Engineer: This site is made of loops that mix exposed methionines and aromatic rings with acidic side chains, so a binder has to cover greasy surface without stranding charges. The target is the EfeO-type cupredoxin-like domain-containing protein from Phenylobacterium soli, possibly just one domain of it.

Target sequence: MLVLGALLTVAGCGKPQPRTFTVTIADMAFGPAPADARVGDHIRFVNADMFEHTATARDGAFDLDLAPKASGEAVLSRAGQLAFYCRFHPGMTGVIAVSP

Starting minibinder, 94 residues: PFRFFDDIRRRYGRGNPEFRRRFDRLERRVREKYERLSPEKRREFERLERKYERLRRRVSDKKEARELEESLFKAISRIVGDPEVKEEFERIAQ

Analyst: All structures here are computed, and so is every verdict on whether binding rises, falls or holds; nothing is measured.

Engineer: Take L48->V with R78->I. The binder's L48, in helix 3, rests on the target's M50 and F51, and R78, in helix 4, on P68.

Analyst: The pair is predicted to be very harmful, leaving no reliable pose. Shorter, branched side chains may not reach those partners, but either change could be responsible.

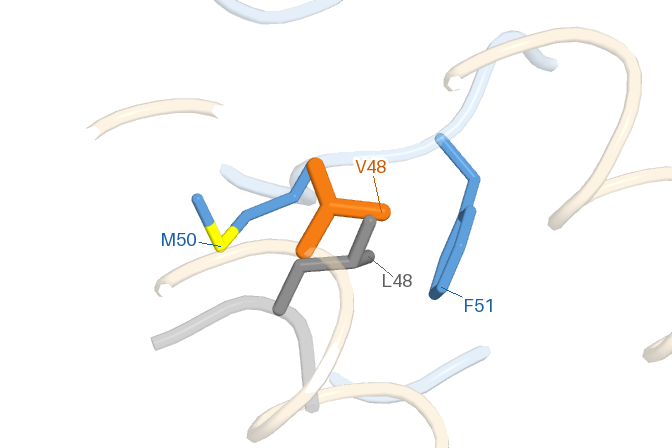
L48->V near target M50 and F51, with the old side chain gray, the new one orange and target residues blue. Throughout, dashed lines are the polar contacts of just the one model drawn; some don't hold up in repeat predictions, and the text doesn't count them.

Engineer: What about L55->V with R78->F? L55, in helix 3, lies against target D27 and F51, while R78 meets P68.

Analyst: This too is predicted to be strongly harmful, and the binder finds no convincing placement. Replacing R78 is a common thread, though never in isolation.

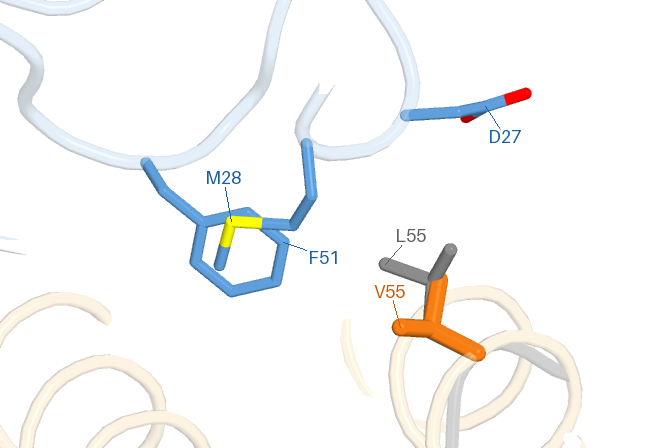
L55->V, overlaid on the parent's pose, with target D27, M28 and F51.

Engineer: E44->Q and L68->A? E44 only grazes target M50; L68, in helix 4, sits on target M28 and F51.

Analyst: Together they are predicted to be very harmful, with no dependable pose. Alanine may leave a hydrophobic gap, although a role for E44->Q cannot be excluded.

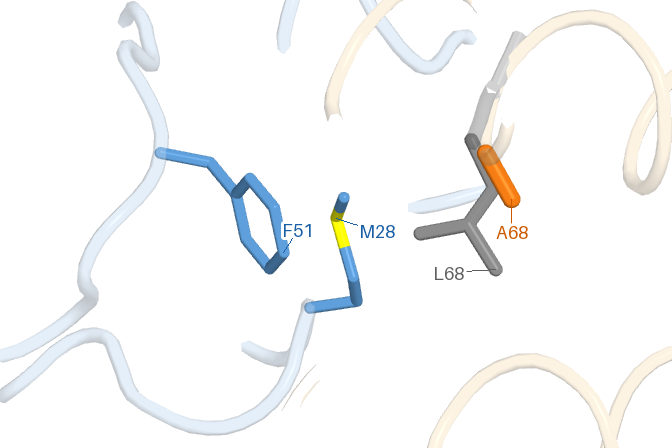
L68->A, superimposed on the parent's pose, with target M28 and F51.

Engineer: Consider S71->A with K74->R, both in helix 4. S71 touches target F51 and hydrogen-bonds to H89; K74 brushes target E52 and F88.

Analyst: The combination is predicted to be severely harmful, and the pose becomes uncertain. Alanine lacks the hydroxyl for that bond, while arginine keeps the charge but adds bulk. Either might matter.

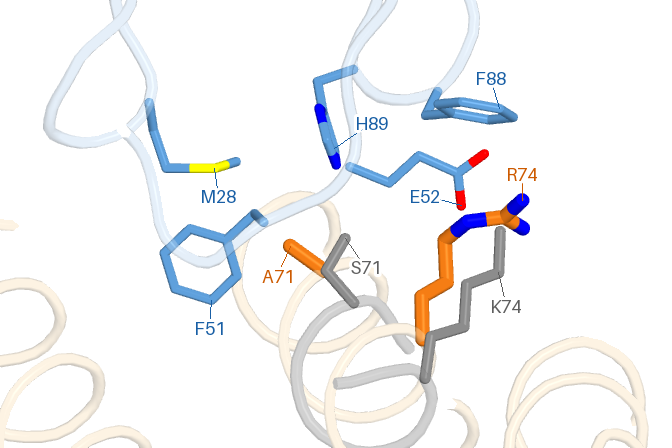
S71->A and K74->R with target M28, F51, E52, F88 and H89.

Engineer: And S71->A with E44->D, changing the serine bonded to target H89 and the glutamate skimming M50?

Analyst: That is predicted to be harmful, though less drastically. A71 touches target F51 and H89 without the hydrogen bond, and D44 still skims M50. The binder's R78 gains a salt bridge to target E52, which apparently does not compensate. The missing hydroxyl is a plausible cause.

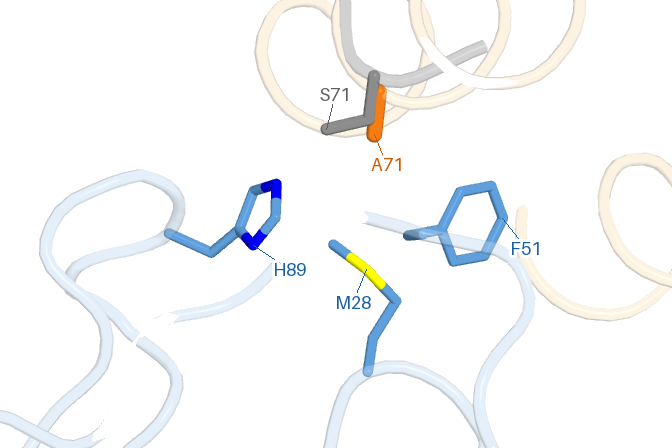
S71->A beside target M28, F51 and H89.

Engineer: How does L48->F fare alone, where leucine covers target M50 and F51?

Analyst: By itself it is predicted to be very harmful; no trustworthy pose remains. Being hydrophobic seems insufficient here, perhaps because a rigid ring cannot fit where leucine does.

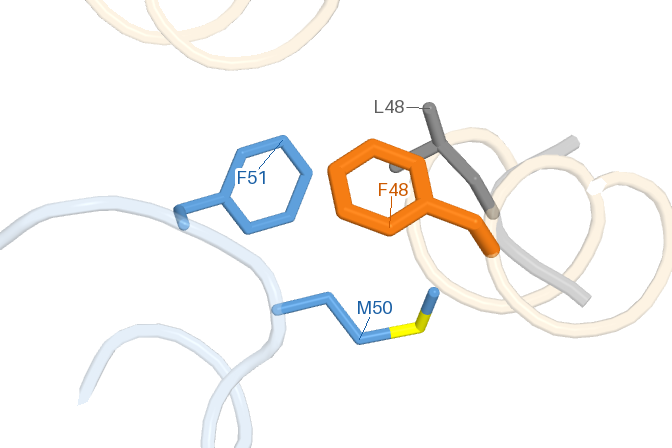
L48->F next to target M50 and F51.

Engineer: Next are L55->I and E67->Q. L55 contacts target D27 and F51, and E67, in helix 4, leans on target H89.

Analyst: This pair is predicted to be helpful, and the design becomes the parent. I55 keeps D27 and trades F51 for M28, while Q67 lightly touches target F88, H89 and P90. Isoleucine may fit better, or removing a negative charge may suit an acidic site; the credit cannot be divided.

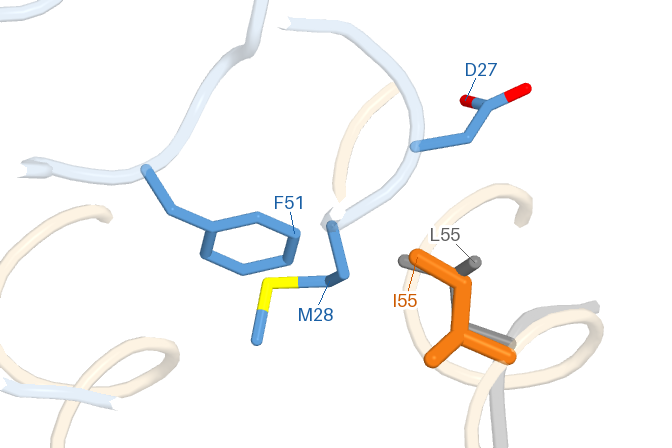
L55->I with target D27, M28 and F51.

Engineer: What of K51->Y, in helix 3? The lysine forms salt bridges with target D27 and D49 and lies across M50 and F51.

Analyst: Tyrosine is predicted to be helpful, and joins I55 and Q67 in the new parent. It packs against all those residues and hydrogen-bonds to D49 and the backbone of target M28. The binder's R58 now forms a salt bridge with D27. A ring with a polar tip probably suits this mixed patch.

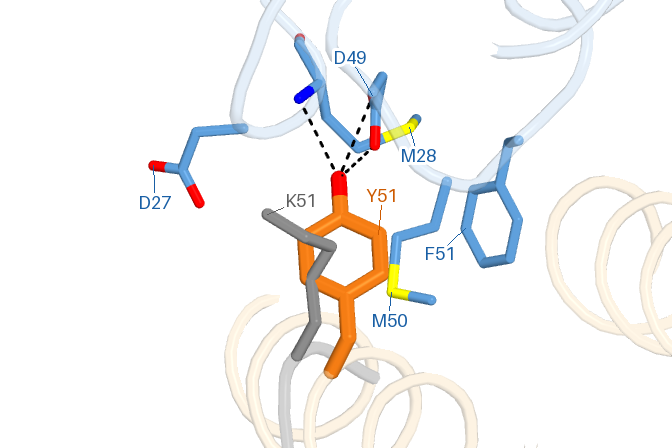
K51->Y among target D27, M28, D49, M50 and F51.

Engineer: Suppose Y51->A, replacing the ring that spans target D27, D49, M50 and F51.

Analyst: The change is predicted to be strongly harmful. A51 hardly reaches M50 and F51. Although I55 picks up target F51, R58 loses its bridge to D27 and L68 its contact with M28, suggesting that the large side chain also steadies its neighbors.

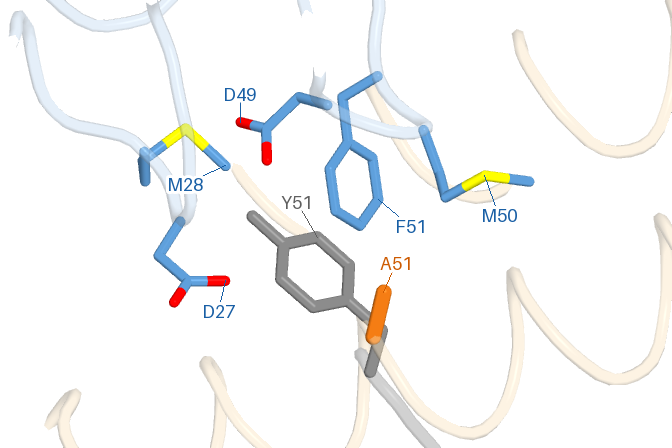
Y51->A with target D27, M28, D49, M50 and F51.

Engineer: L48->R with A75->V? L48 packs against target M50 and F51, which A75, in helix 4, only just touches.

Analyst: These are predicted to be very harmful, with no credible pose. Arginine could be burying a charge, or valine could be crowding the same patch.

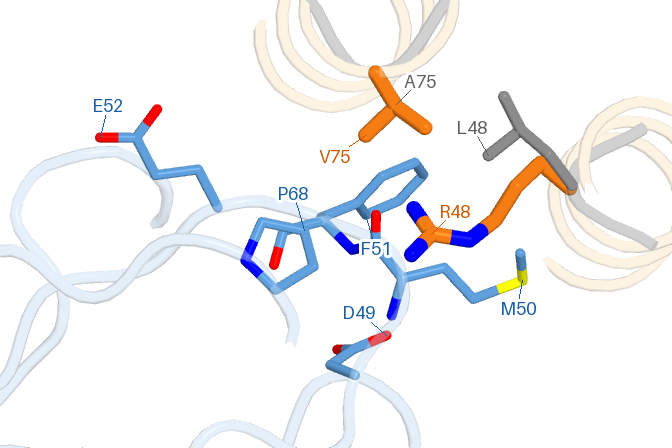
L48->R and A75->V, placed on the parent's pose, with target D49, M50, F51, E52 and P68.

Engineer: And A75->F alone, at that faint contact with target M50 and F51?

Analyst: Phenylalanine is predicted to be severely harmful, again without a settled pose. A faint contact need not mean spare room: this position may have to stay small.

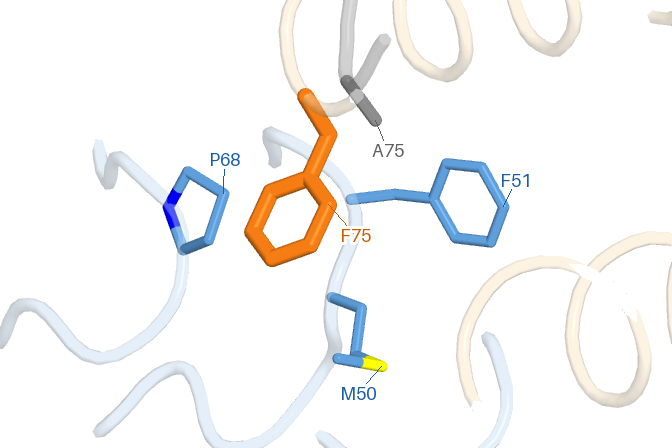
A75->F near target M50, F51 and P68.

Engineer: Now E44->M with Y51->K. E44 grazes target M50, and Y51 bonds to target D49 and the M28 backbone.

Analyst: The result is predicted to be very harmful. M44 still only grazes M50. K51 regains salt bridges to D27 and D49 and touches M50 and F51, but R58 loses its bridge. Losing tyrosine is the likelier cause, since it beat lysine as a single change.

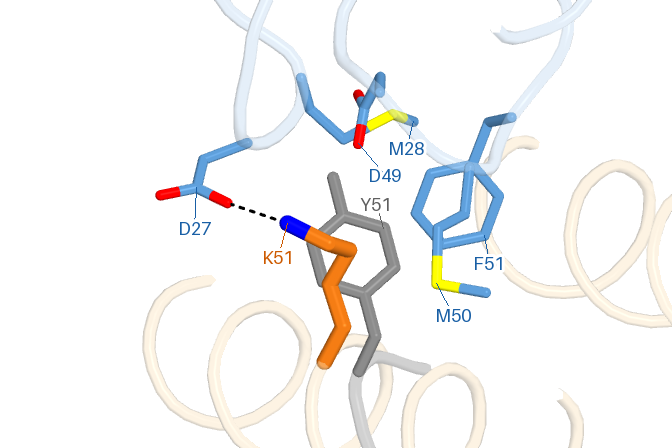
Y51->K with target D27, M28, D49, M50 and F51.

Engineer: What happens with S71->T and R78->H? S71 meets target F51 and H89, and R78 meets P68.

Analyst: They are predicted to be strongly harmful. T71 preserves the hydrogen bond to H89 and packs against it and F51, whereas H78 has no lasting target contact. Arginine's reach may matter, or threonine's extra methyl may fit poorly.

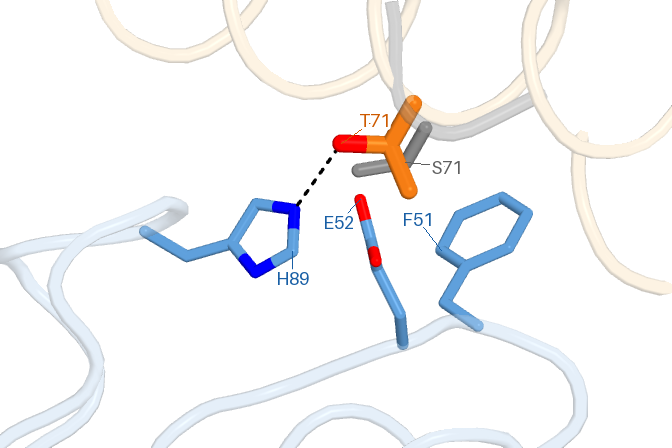
S71->T beside target F51, E52 and H89.

Engineer: Then Y51->L, where tyrosine both packs on the target and bonds to D49 and M28?

Analyst: Leucine is predicted to be harmful, though less so than alanine. It covers target D27, M50 and F51, but not D49, and makes no hydrogen bonds. I55 gains F51, while R58 loses its bridge and L68 leaves M28. Aliphatic bulk seems only a partial substitute.

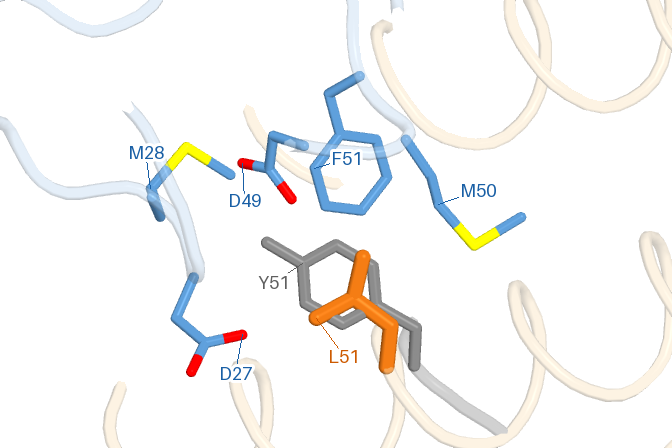
Y51->L with target D27, M28, D49, M50 and F51.

Engineer: Q67->E with L72->A, in helix 4? Q67 brushes target F88, H89 and P90, and L72 brushes target F51.

Analyst: This design's changes are predicted to be harmful. E67 returns to H89, and A72 still brushes F51. The contacts explain little; the restored charge or weaker packing within the binder could be responsible.

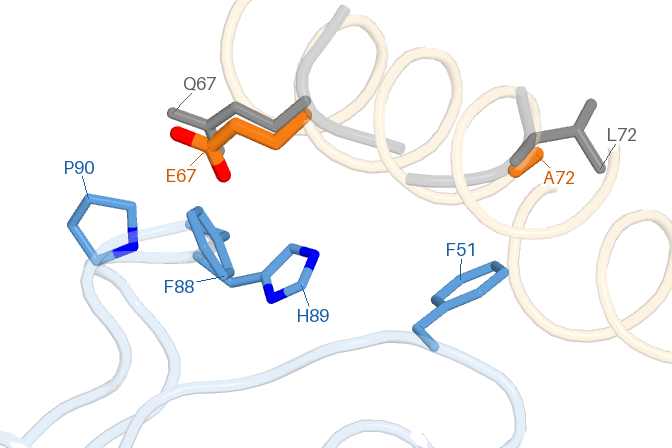
Q67->E and L72->A with target F51, F88, H89 and P90.

Engineer: How about Y51->F with V85->T? Y51's hydroxyl bonds to target D49 and M28, while V85, in helix 5, has no steady target contact.

Analyst: The pair is predicted to be harmless, about level with the parent, which stays. The new ring packs on target D49, M50 and F51, and T85 remains out of contact. The hydrogen bonds and R58's bridge disappear, but binder Y52 and L72 now press on target F51. The ring therefore seems more important than the hydroxyl.

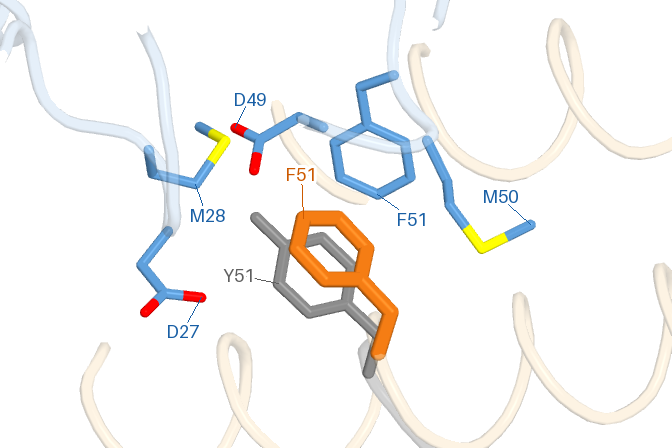
Y51->F with target D27, M28, D49, M50 and F51.

Engineer: I55->Y, where isoleucine rests on target D27 and M28?

Analyst: Here tyrosine is predicted to be very harmful, and no reliable pose emerges. The ring is probably too large for a space that accepts leucine or isoleucine.

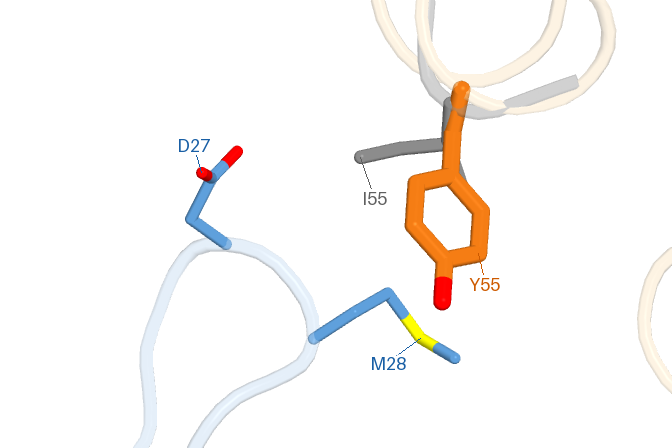
I55->Y, overlaid on the parent's pose, with target D27 and M28.

Engineer: Take R47->E with R54->A, in helix 3. R47 lies on target M50, and R54 forms a salt bridge with target D27.

Analyst: Both together are predicted to be harmless but bring no gain, so the parent is kept. E47 still lies on M50, A54 loses contact, and binder Y52 gains target F51. Position 47 probably packs through its carbon chain, and R54's bridge looks dispensable.

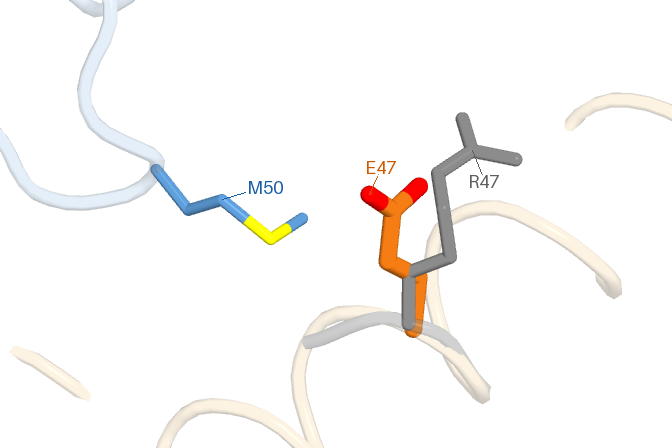
R47->E against target M50.

Engineer: R58->P with L72->F? R58, in helix 3, pairs with target D27, and L72 lightly touches target F51.

Analyst: These are predicted to be severely harmful, leaving the pose unresolved. Proline may distort the helix, or phenylalanine may crowd the interface. The bridge alone is an unlikely explanation, since the design with Y51->F manages without it.

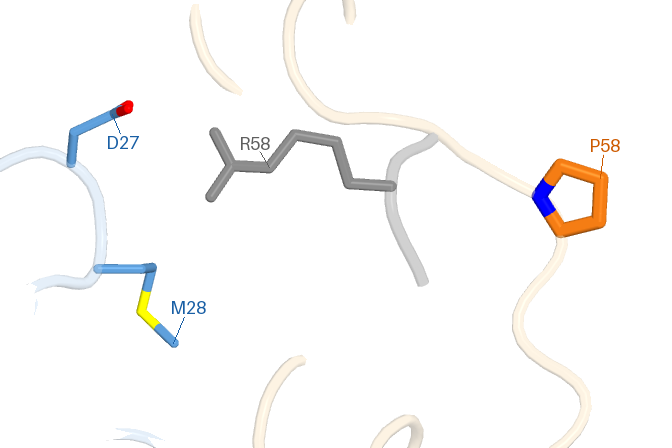
R58->P, superimposed on the parent's pose, with target D27 and M28.

Engineer: Which design comes out best?

Analyst: The one carrying K51->Y, L55->I and E67->Q. It is predicted to bind far better than the start, with a confidently modelled interface.

Its sequence: PFRFFDDIRRRYGRGNPEFRRRFDRLERRVREKYERLSPEKRREFERLERYYERIRRRVSDKKEARQLEESLFKAISRIVGDPEVKEEFERIAQ

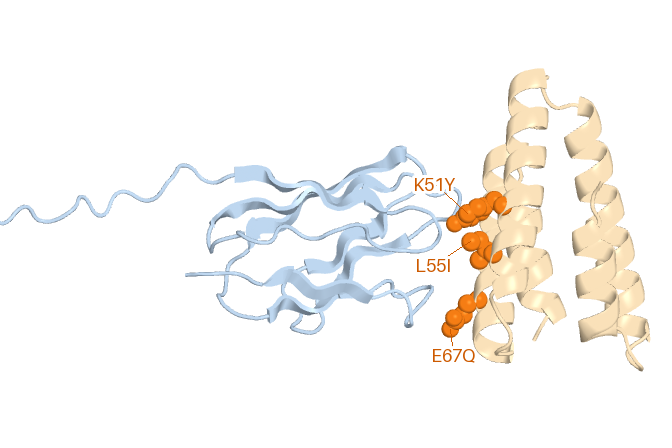
The whole final complex, with the target pale blue, the binder pale orange and side chains that differ from the start as orange spheres.

Engineer: So what does this target want from a binder?

Analyst: The predictions favor helices 3 and 4 enclosing the target's M28, M50 and F51. Binder position 51 does best with an aromatic ring, with leucine at 48 and a medium aliphatic residue at 55. On evidence from paired changes only, they also favor leucine at 68, glutamine at 67, serine at 71 for target H89 and arginine at 78 for P68. Around the edge, R54 and R58 pair with target D27, and K74 with E52, though each bridge to D27 can be lost without a predicted cost. The predictions argue against rings at 48, 55 or 75, against alanine, leucine or lysine at 51, and probably against proline within helix 3.